# Side-chain changes in a minibinder against an Actinoplanes restriction endonuclease

The surface that the binder covers on this Actinoplanes restriction endonuclease has three parts: a proline-rich loop, neighbouring strands that carry charged residues and a tyrosine, and a tryptophan in a helix near the end of the chain. The binder, a helical protein of 94 residues, meets it with helices 1 and 4.

Target sequence: MNDGYIFYLVGALNREVLAAALTDLTESEVDIGDDGQDDRNWAAPVSCTVTPLIGDLSWHLDIYFTDAVVKTPPTTVAVAFLAARLKTVVAYKEIPLPPSAFWLVDPHGARTRARIYEEDDGYQIDAVERPIAALPLAPVAVIEPWLRS

Starting binder sequence: SEIERLKRRIAEVLEAGEERIEESEISEEDREELLEKLGEVEEIMGEEEPDLKEAIKKIKEAIKAAEESGNKQFLPYLAEVLDLLVKLKIAEAQ

Here is the predicted structure of the unmutated complex.
Amino acid sequence: MNDGYIFYLVGALNREVLAAALTDLTESEVDIGDDGQDDRNWAAPVSCTVTPLIGDLSWHLDIYFTDAVVKTPPTTVAVAFLAARLKTVVAYKEIPLPPSAFWLVDPHGARTRARIYEEDDGYQIDAVERPIAALPLAPVAVIEPWLRS
Amino acid sequence: SEIERLKRRIAEVLEAGEERIEESEISEEDREELLEKLGEVEEIMGEEEPDLKEAIKKIKEAIKAAEESGNKQFLPYLAEVLDLLVKLKIAEAQ
Repeated sequence: MNDGYIFYLVGALNREVLAAALTDLTESEVDIGDDGQDDRNWAAPVSCTVTPLIGDLSWHLDIYFTDAVVKTPPTTVAVAFLAARLKTVVAYKEIPLPPSAFWLVDPHGARTRARIYEEDDGYQIDAVERPIAALPLAPVAVIEPWLRS
Repeated sequence: SEIERLKRRIAEVLEAGEERIEESEISEEDREELLEKLGEVEEIMGEEEPDLKEAIKKIKEAIKAAEESGNKQFLPYLAEVLDLLVKLKIAEAQ
């Protein structure tokens, strides 16, 4: 059973759009808020905790499901859906890989490997394997050539 | 500084790679060989003025050992260390 998602956003966050997107994705009631918010509904079928980030990644989304959730699509489906609905790049880690290993998905469904470091002064996108229009300054490099074979 | 960031990243990736090797279902001989080679890189990087040419040589030896033993699951970690070492060597030359 999928118990949630951990996603990262590149760009602005509209909580109403996010709540609607998660509701459509999971067909369930969604509670959204931050860690300091006292009026959270942790019993909701889906809860999303949003945390602002510094650097090349803008938001951390911790999405948690209870047993009352109706649908829990696989991560790759969910990330593409959210990228399109939020009109932003959405990133996620792929385990088990080095802690810097991410995937980025743009609003059109294009997907690339990325190397992203968490530094004390914020996140840094070190490389992407394919150019992303929303990230025109991201360096393009081959990240893990042996994984291609 | 960029040099200090690169050194911290190298240490972080080495630690993650060692953890992956320790947790893996591989022969004790392969585990000990890979951990010994990564330990040698850590020893070099712990010096006041690390010999980056030697560190690069040692990580390439670890890559070869992983390839020859069929333990390709560790290559992402080893390759990232190599890339960071090369970047560090370039940064120190400037």

All structures and effects described here come from computation, not from experiment.

In the starting design, helix 1 brings R5 and R9 into salt bridges with the target's D121 and E119, while A16 and R20 rest on loop prolines P99 and P96. On helix 4, P76 and Y77 cover the target's L97 and P98, and L75 and A79 meet its W146. Further along, the binder's E80 and D83 pair with target R115, and K87 pairs with target D126. Each candidate is made from the running best, initially this design, and compared with it.

## R8M

The R8M variant is predicted to bind less avidly than the running best. In binder helix 1, R8 only grazes the target's E119, yet with methionine there the binder has no reliable placement. A positive charge near this acidic loop may matter more than so faint a contact suggests. R8 stays.

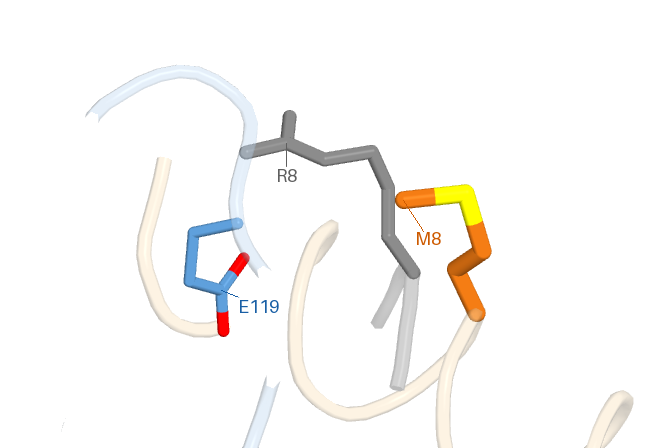
R8M beside target E119, with the old side chain in gray, the new one in orange and target residues in blue. Throughout, dashed lines are the polar contacts of just the one model drawn; the discussion ignores those that don't recur across predictions.

## R8K and L84Y

The predicted interface for R8K with L84Y is far worse than that of the running best. Lysine preserves the charge near target E119, while tyrosine enlarges a helix 4 residue that only brushes target Y117. No dependable complex emerges, and these marginal contacts do not reveal which change is responsible. Both are dropped.

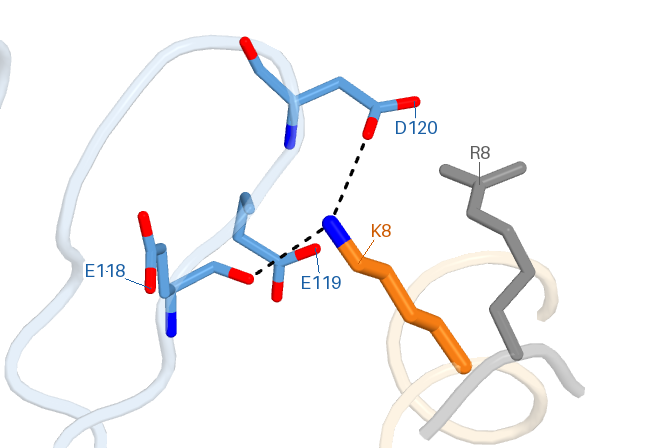
R8K with target E118, E119 and D120.

## Y77I

With Y77I installed, the design is expected to be a far inferior binder. The Y77 ring lies against the target's L97 and P98, and the isoleucine variant finds no convincing position. Aromatic faces stack well on proline, so a shorter, branched side chain probably cannot cover this loop, hydrophobic though it is.

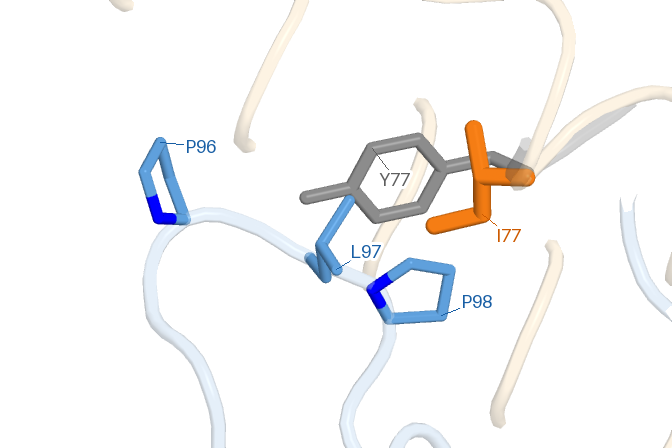
Y77I, overlaid on the earlier pose, with target P96, L97 and P98.

## R9E and A79P

Against the running best, R9E with A79P loses heavily on predicted affinity, and its placement is uncertain. The binder's R9 lies on target Y117, pairs with E119 and hydrogen-bonds to Q124, so glutamate would set acid against acid. Proline at 79, beside target W146, is liable to distort helix 4. Either could account for the loss.

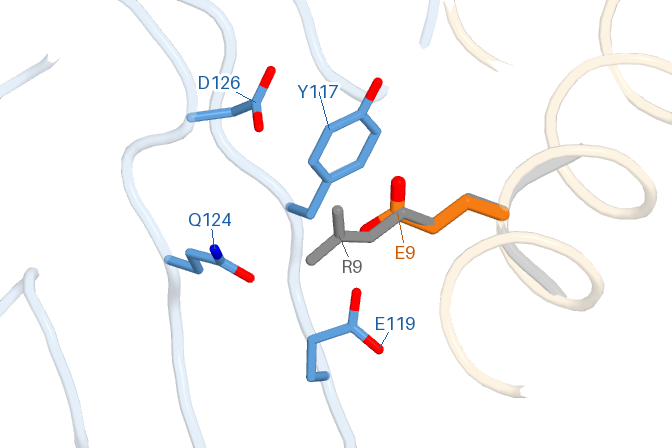
R9E, overlaid on the earlier pose, with target Y117, E119, Q124 and D126.

## Y77L, E80D and L84V

The variant combining Y77L, E80D and L84V is likely to bind far less avidly than the running best. It removes the ring from target L97 and P98 and trims the side chain near Y117. It also shortens E80, which hydrogen-bonds to target S100 and Y117 while forming a salt bridge with R115. With no trustworthy model of the complex, these effects cannot be separated.

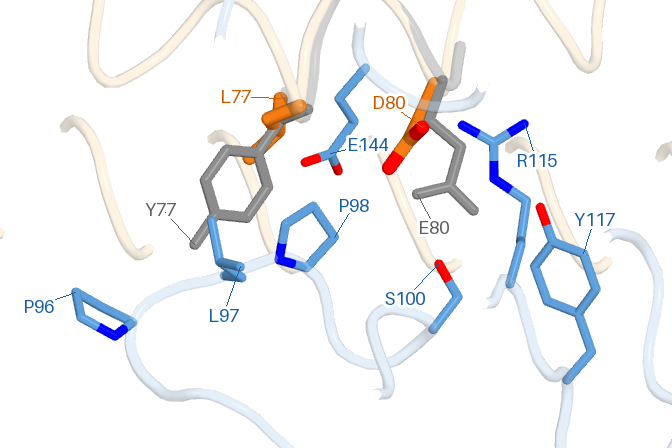
E80D and Y77L, overlaid on the earlier pose, with target P96, L97, P98, S100, R115, Y117 and E144.

## L75M and E80K

For L75M with E80K, the computed interface is much poorer, and no binding mode is well defined. Methionine is a mild substitute for the leucine on target W146, whereas lysine puts a positive charge where E80 pairs with target R115. The charge reversal is the likelier cause, although it is not tested alone.

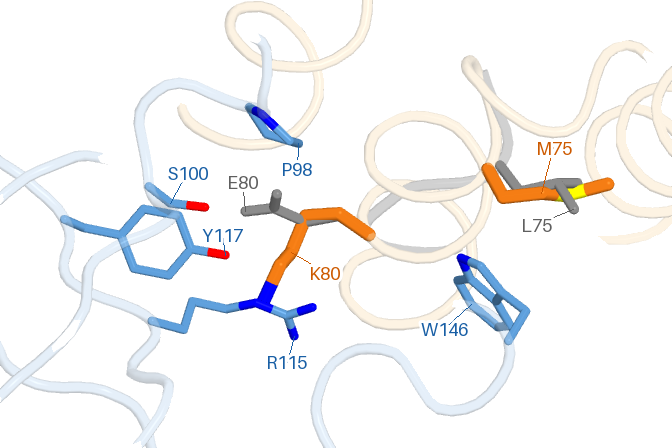
E80K and L75M, overlaid on the earlier pose, with target P98, S100, R115, Y117 and W146.

## K87R

With K87R installed, the design is predicted to be a superior binder. Like lysine, arginine at this helix 4 position forms a salt bridge with target D126 while lying near the positive R115. Its broad guanidinium group may engage the aspartate more favorably. Elsewhere, the binder's Y77 gains a hydrogen bond to the backbone of target L97. This candidate becomes the running best.

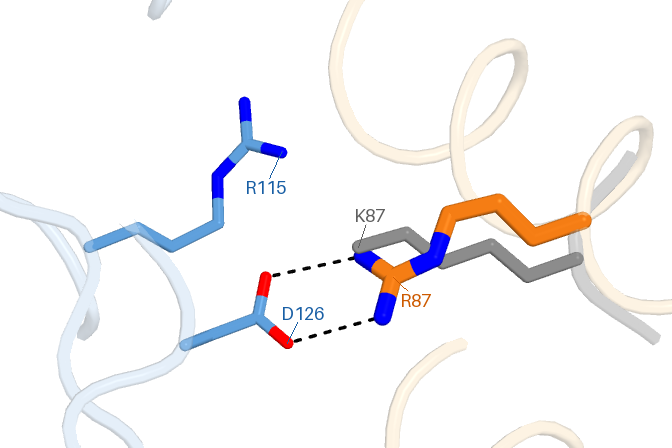
K87R with target R115 and D126.

## A16K

Against the running best, A16K loses by a wide margin on predicted affinity. The methyl group of A16, in helix 1, sits on target P99, and the lysine variant has no reliable placement. A long, charged side chain probably suits this close, nonpolar contact poorly. Alanine is retained.

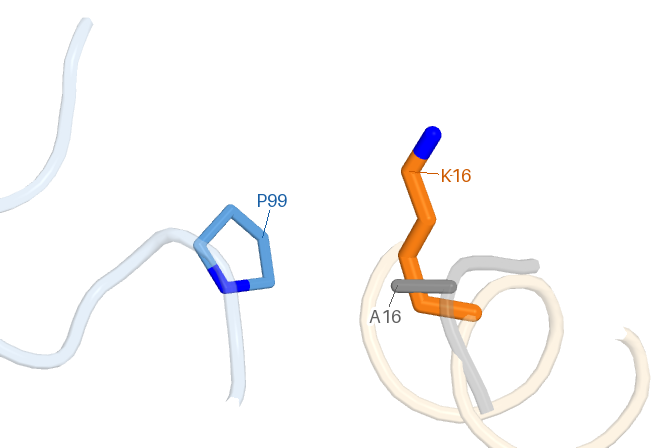
A16K with target P99.

## R87A

The R87A variant is likely to bind far less avidly than the running best. Alanine relieves any repulsion from target R115 but cannot pair with D126, and the modelled complex becomes uncertain. Since lysine and arginine both support a defined complex, the salt bridge appears to outweigh the nearby like charge.

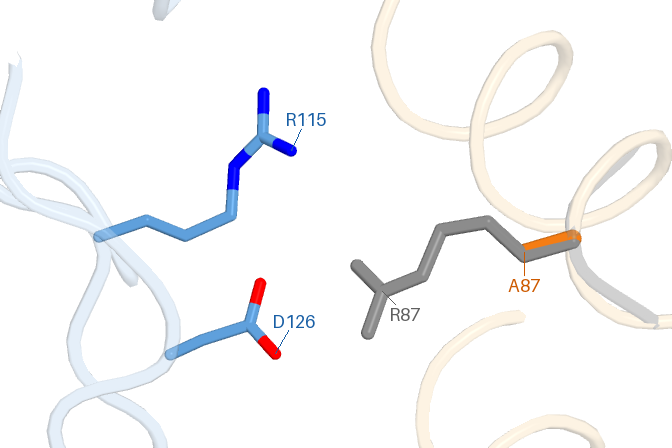
R87A, overlaid on the earlier pose, with target R115 and D126.

## Y77M and R87K

The predicted interface for Y77M with R87K is far worse, with no dependable binding position. Returning to lysine undoes the gain at target D126, but the starting design docks with that residue. Suspicion therefore also falls on methionine, which, like isoleucine, offers no ring to target L97 and P98 and cannot reproduce the tyrosine's hydrogen bond.

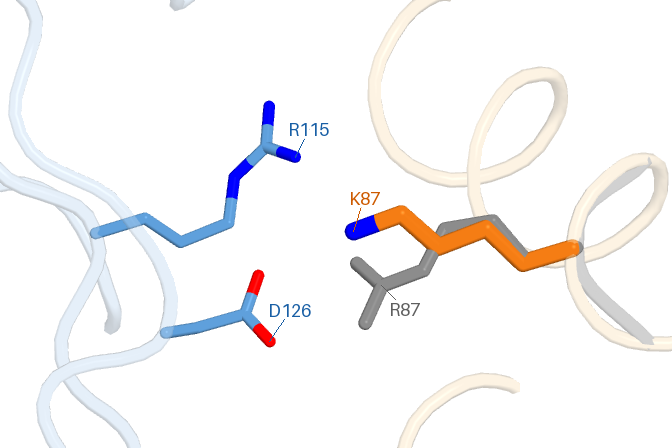
R87K, overlaid on the earlier pose, with target R115 and D126.

## R20F and A79Q

With R20F and A79Q installed, the design is expected to be an inferior binder. F20 still rests on target P96 but gives up arginine's hydrogen bond to its backbone, which now accepts one from the binder's Y77. Q79 remains against target W146, placing a polar amide on an aromatic surface. The contacts do not single out a cause, and neither change is kept.

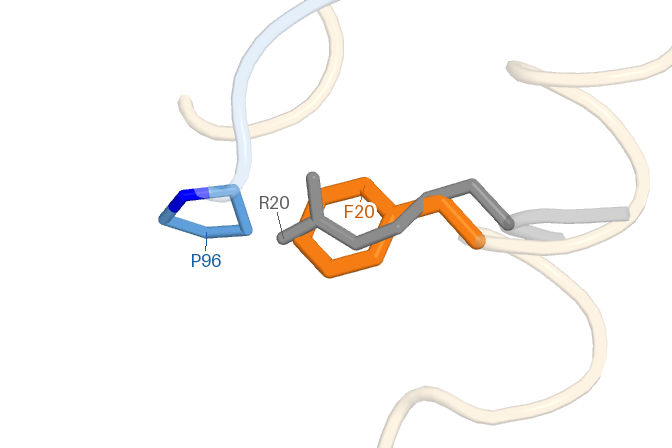
R20F with target P96.

## V13I and Y77W

Against the running best, V13I with Y77W wins on predicted affinity. V13 has no persistent target contact, whereas the longer isoleucine reaches from helix 1 to target P99. W77 spreads across target P96 as well as L97 and P98. Hydrogen bonds from binder positions 20 and 77 to the loop backbone disappear, suggesting that nonpolar coverage matters more here. Both changes are carried forward and share the credit.

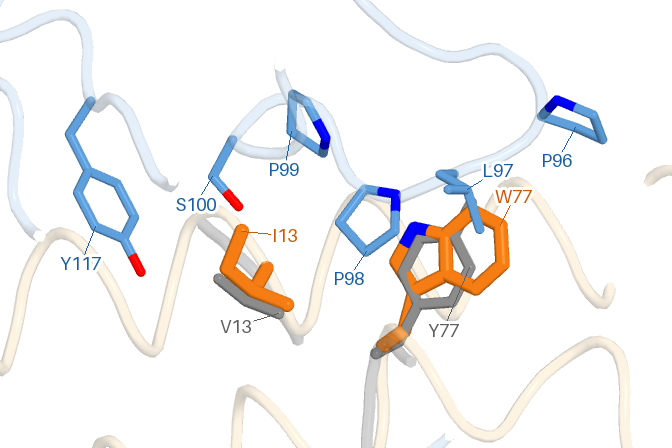
Y77W and V13I with target P96, L97, P98, P99, S100 and Y117.

## R5E and E80R

The variant carrying R5E and E80R is likely to bind far less avidly than the running best. The binder's R5 pairs with target D121 and now hydrogen-bonds to Q124, while E80 pairs with R115. Each reversal would turn an attraction into a repulsion, which plausibly explains why no convincing complex forms.

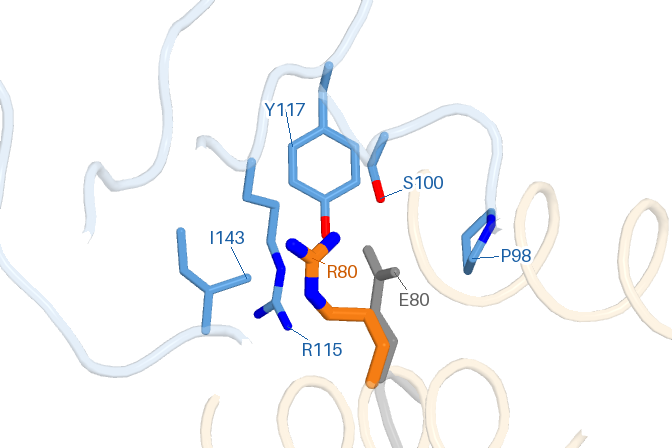
E80R, overlaid on the earlier pose, with target P98, S100, R115, Y117 and I143.

## E12Y, A79L and E92Q

The computed interface for E12Y, A79L and E92Q together is better than that of the running best. Position 12, which by now touches target P99, exchanges an acid for a ring suited to proline. L79 offers target W146 more hydrophobic surface than alanine does. Position 92 has no lasting target contact before or after. Improved packing is a reasonable inference, though no change is isolated, and all three enter the running best.

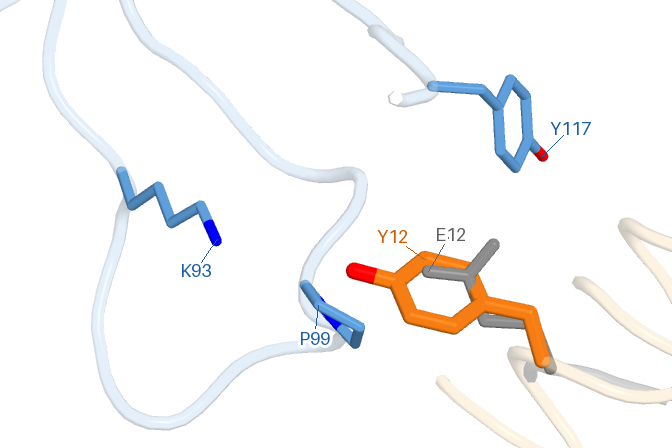
E12Y with target K93, P99 and Y117.

## Y12V and A16E

With Y12V and A16E installed, the design is predicted to be a far inferior binder. V12 scarcely reaches target P99, while E16 presses a charged side chain against it. The binder's I13 loses the contact it has with target Y117 in the running best, and E80 loses both its packing and its salt bridge with R115. A poor fit at P99 may thus disturb both helices.

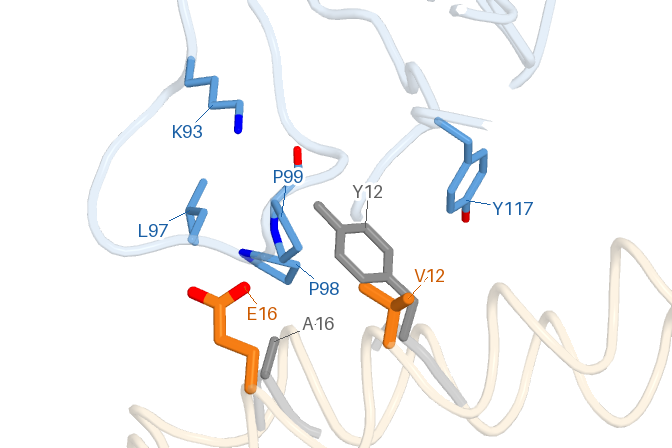
A16E and Y12V with target K93, L97, P98, P99 and Y117.

## W77Y and E80D

Against the running best, W77Y with E80D loses heavily on predicted affinity. Tyrosine still covers target L97 and P98 and adds a hydrogen bond to the P96 backbone. D80 keeps the hydrogen bonds to target S100 and Y117 but no longer engages R115, presumably because it is too short. New packing of binder L84 on Y117 does not compensate. The smaller ring and the lost salt bridge may both contribute.

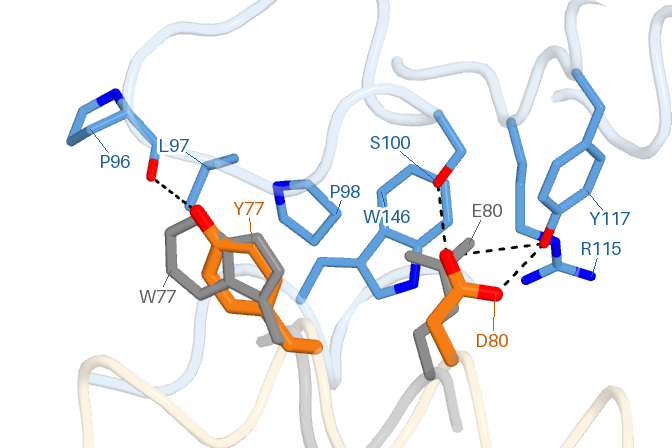
E80D and W77Y with target P96, L97, P98, S100, R115, Y117 and W146.

## E80H

The E80H variant is likely to bind far less avidly than the running best. Histidine hydrogen-bonds to target S100, R115 and Y117 and packs on the latter two, but the salt bridge is gone, and binder I13 leaves Y117. This single change suggests that hydrogen bonds cannot replace a negative charge that reaches R115.

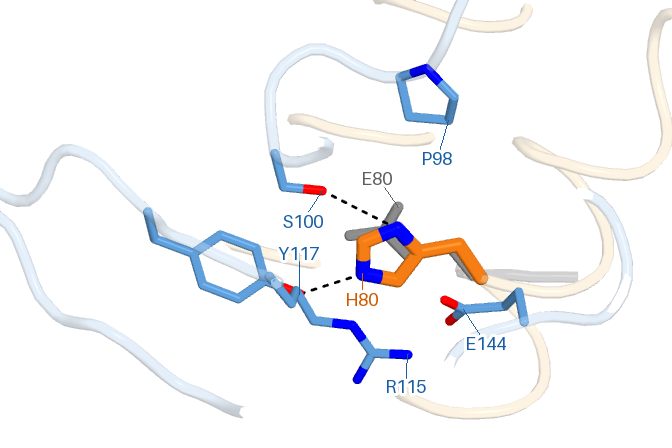
E80H with target P98, S100, R115, Y117 and E144.

## L84W

The predicted interface for L84W is worse than that of the running best. Where leucine only brushes target Y117, tryptophan hydrogen-bonds to it and lies against R115, Y117 and D126. The binder's Y12 and L79 also gain contacts with target Y117 and P145, respectively. However, E80 loses its packing and salt bridge with R115, probably because the large ring crowds the pair apart. L84 stays.

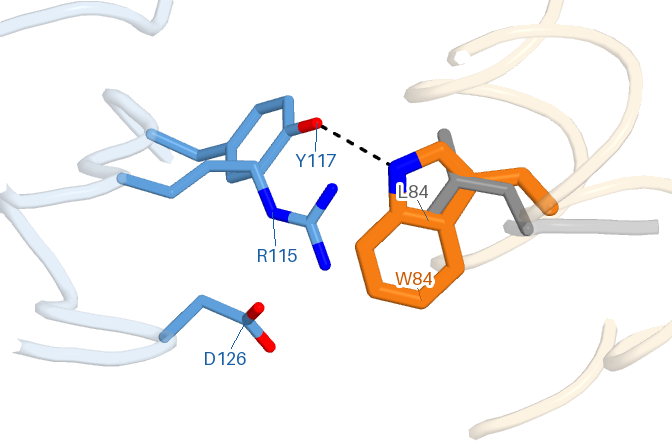
L84W with target R115, Y117 and D126.

## The resulting design

The best design overall carries E12Y, V13I, Y77W, A79L, K87R and E92Q. It is predicted to bind far better than the starting design, and its interface is modelled with confidence.

Final binder sequence: SEIERLKRRIAYILEAGEERIEESEISEEDREELLEKLGEVEEIMGEEEPDLKEAIKKIKEAIKAAEESGNKQFLPWLLEVLDLLVRLKIAQAQ

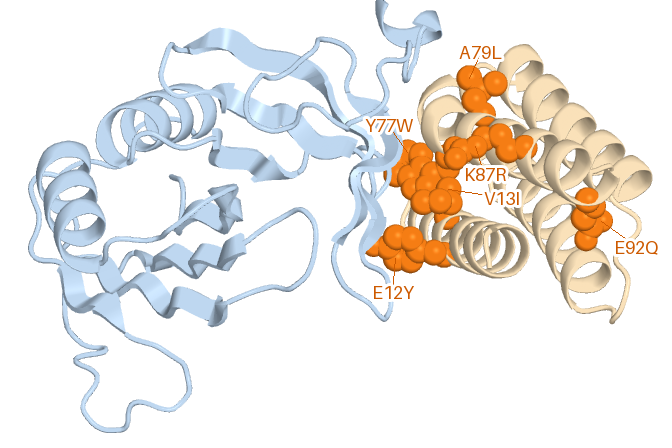
The whole final complex, with the target in pale blue, the binder in pale orange and side chains that differ from the start as orange spheres.

## What this target wants from a binder

On the target's strands, the predictions favor complementary charges with sufficient reach. Glutamate at binder position 80 appears central, pairing with R115 alongside D83 while hydrogen-bonding to S100 and Y117. Every candidate that replaces it or breaks its salt bridge fares worse, even when other contacts are added. Target D126 favors a positive partner at 87, arginine more than lysine. Binder R5, R8 and R9 face the acidic region around target E119, with R8 and R9 forming salt bridges to it in the final model.

On the proline-rich loop, the predictions favor close nonpolar coverage. The best design places P76 and an aromatic residue at 77 on target L97 and P98, surrounds P99 with Y12, I13 and a small A16, and rests R20 on P96. Leucine at 79 supplies a hydrophobic partner for target W146. The choices of Y12, I13, W77 and L79 are supported only in combination with other changes.

The predictions disfavor non-aromatic residues at binder position 77, long charged side chains at 16, removal of the positive charge at 8 or 87, reversal of paired charges, and bulky rings at 84 that risk separating the binder's E80 from the target's R115.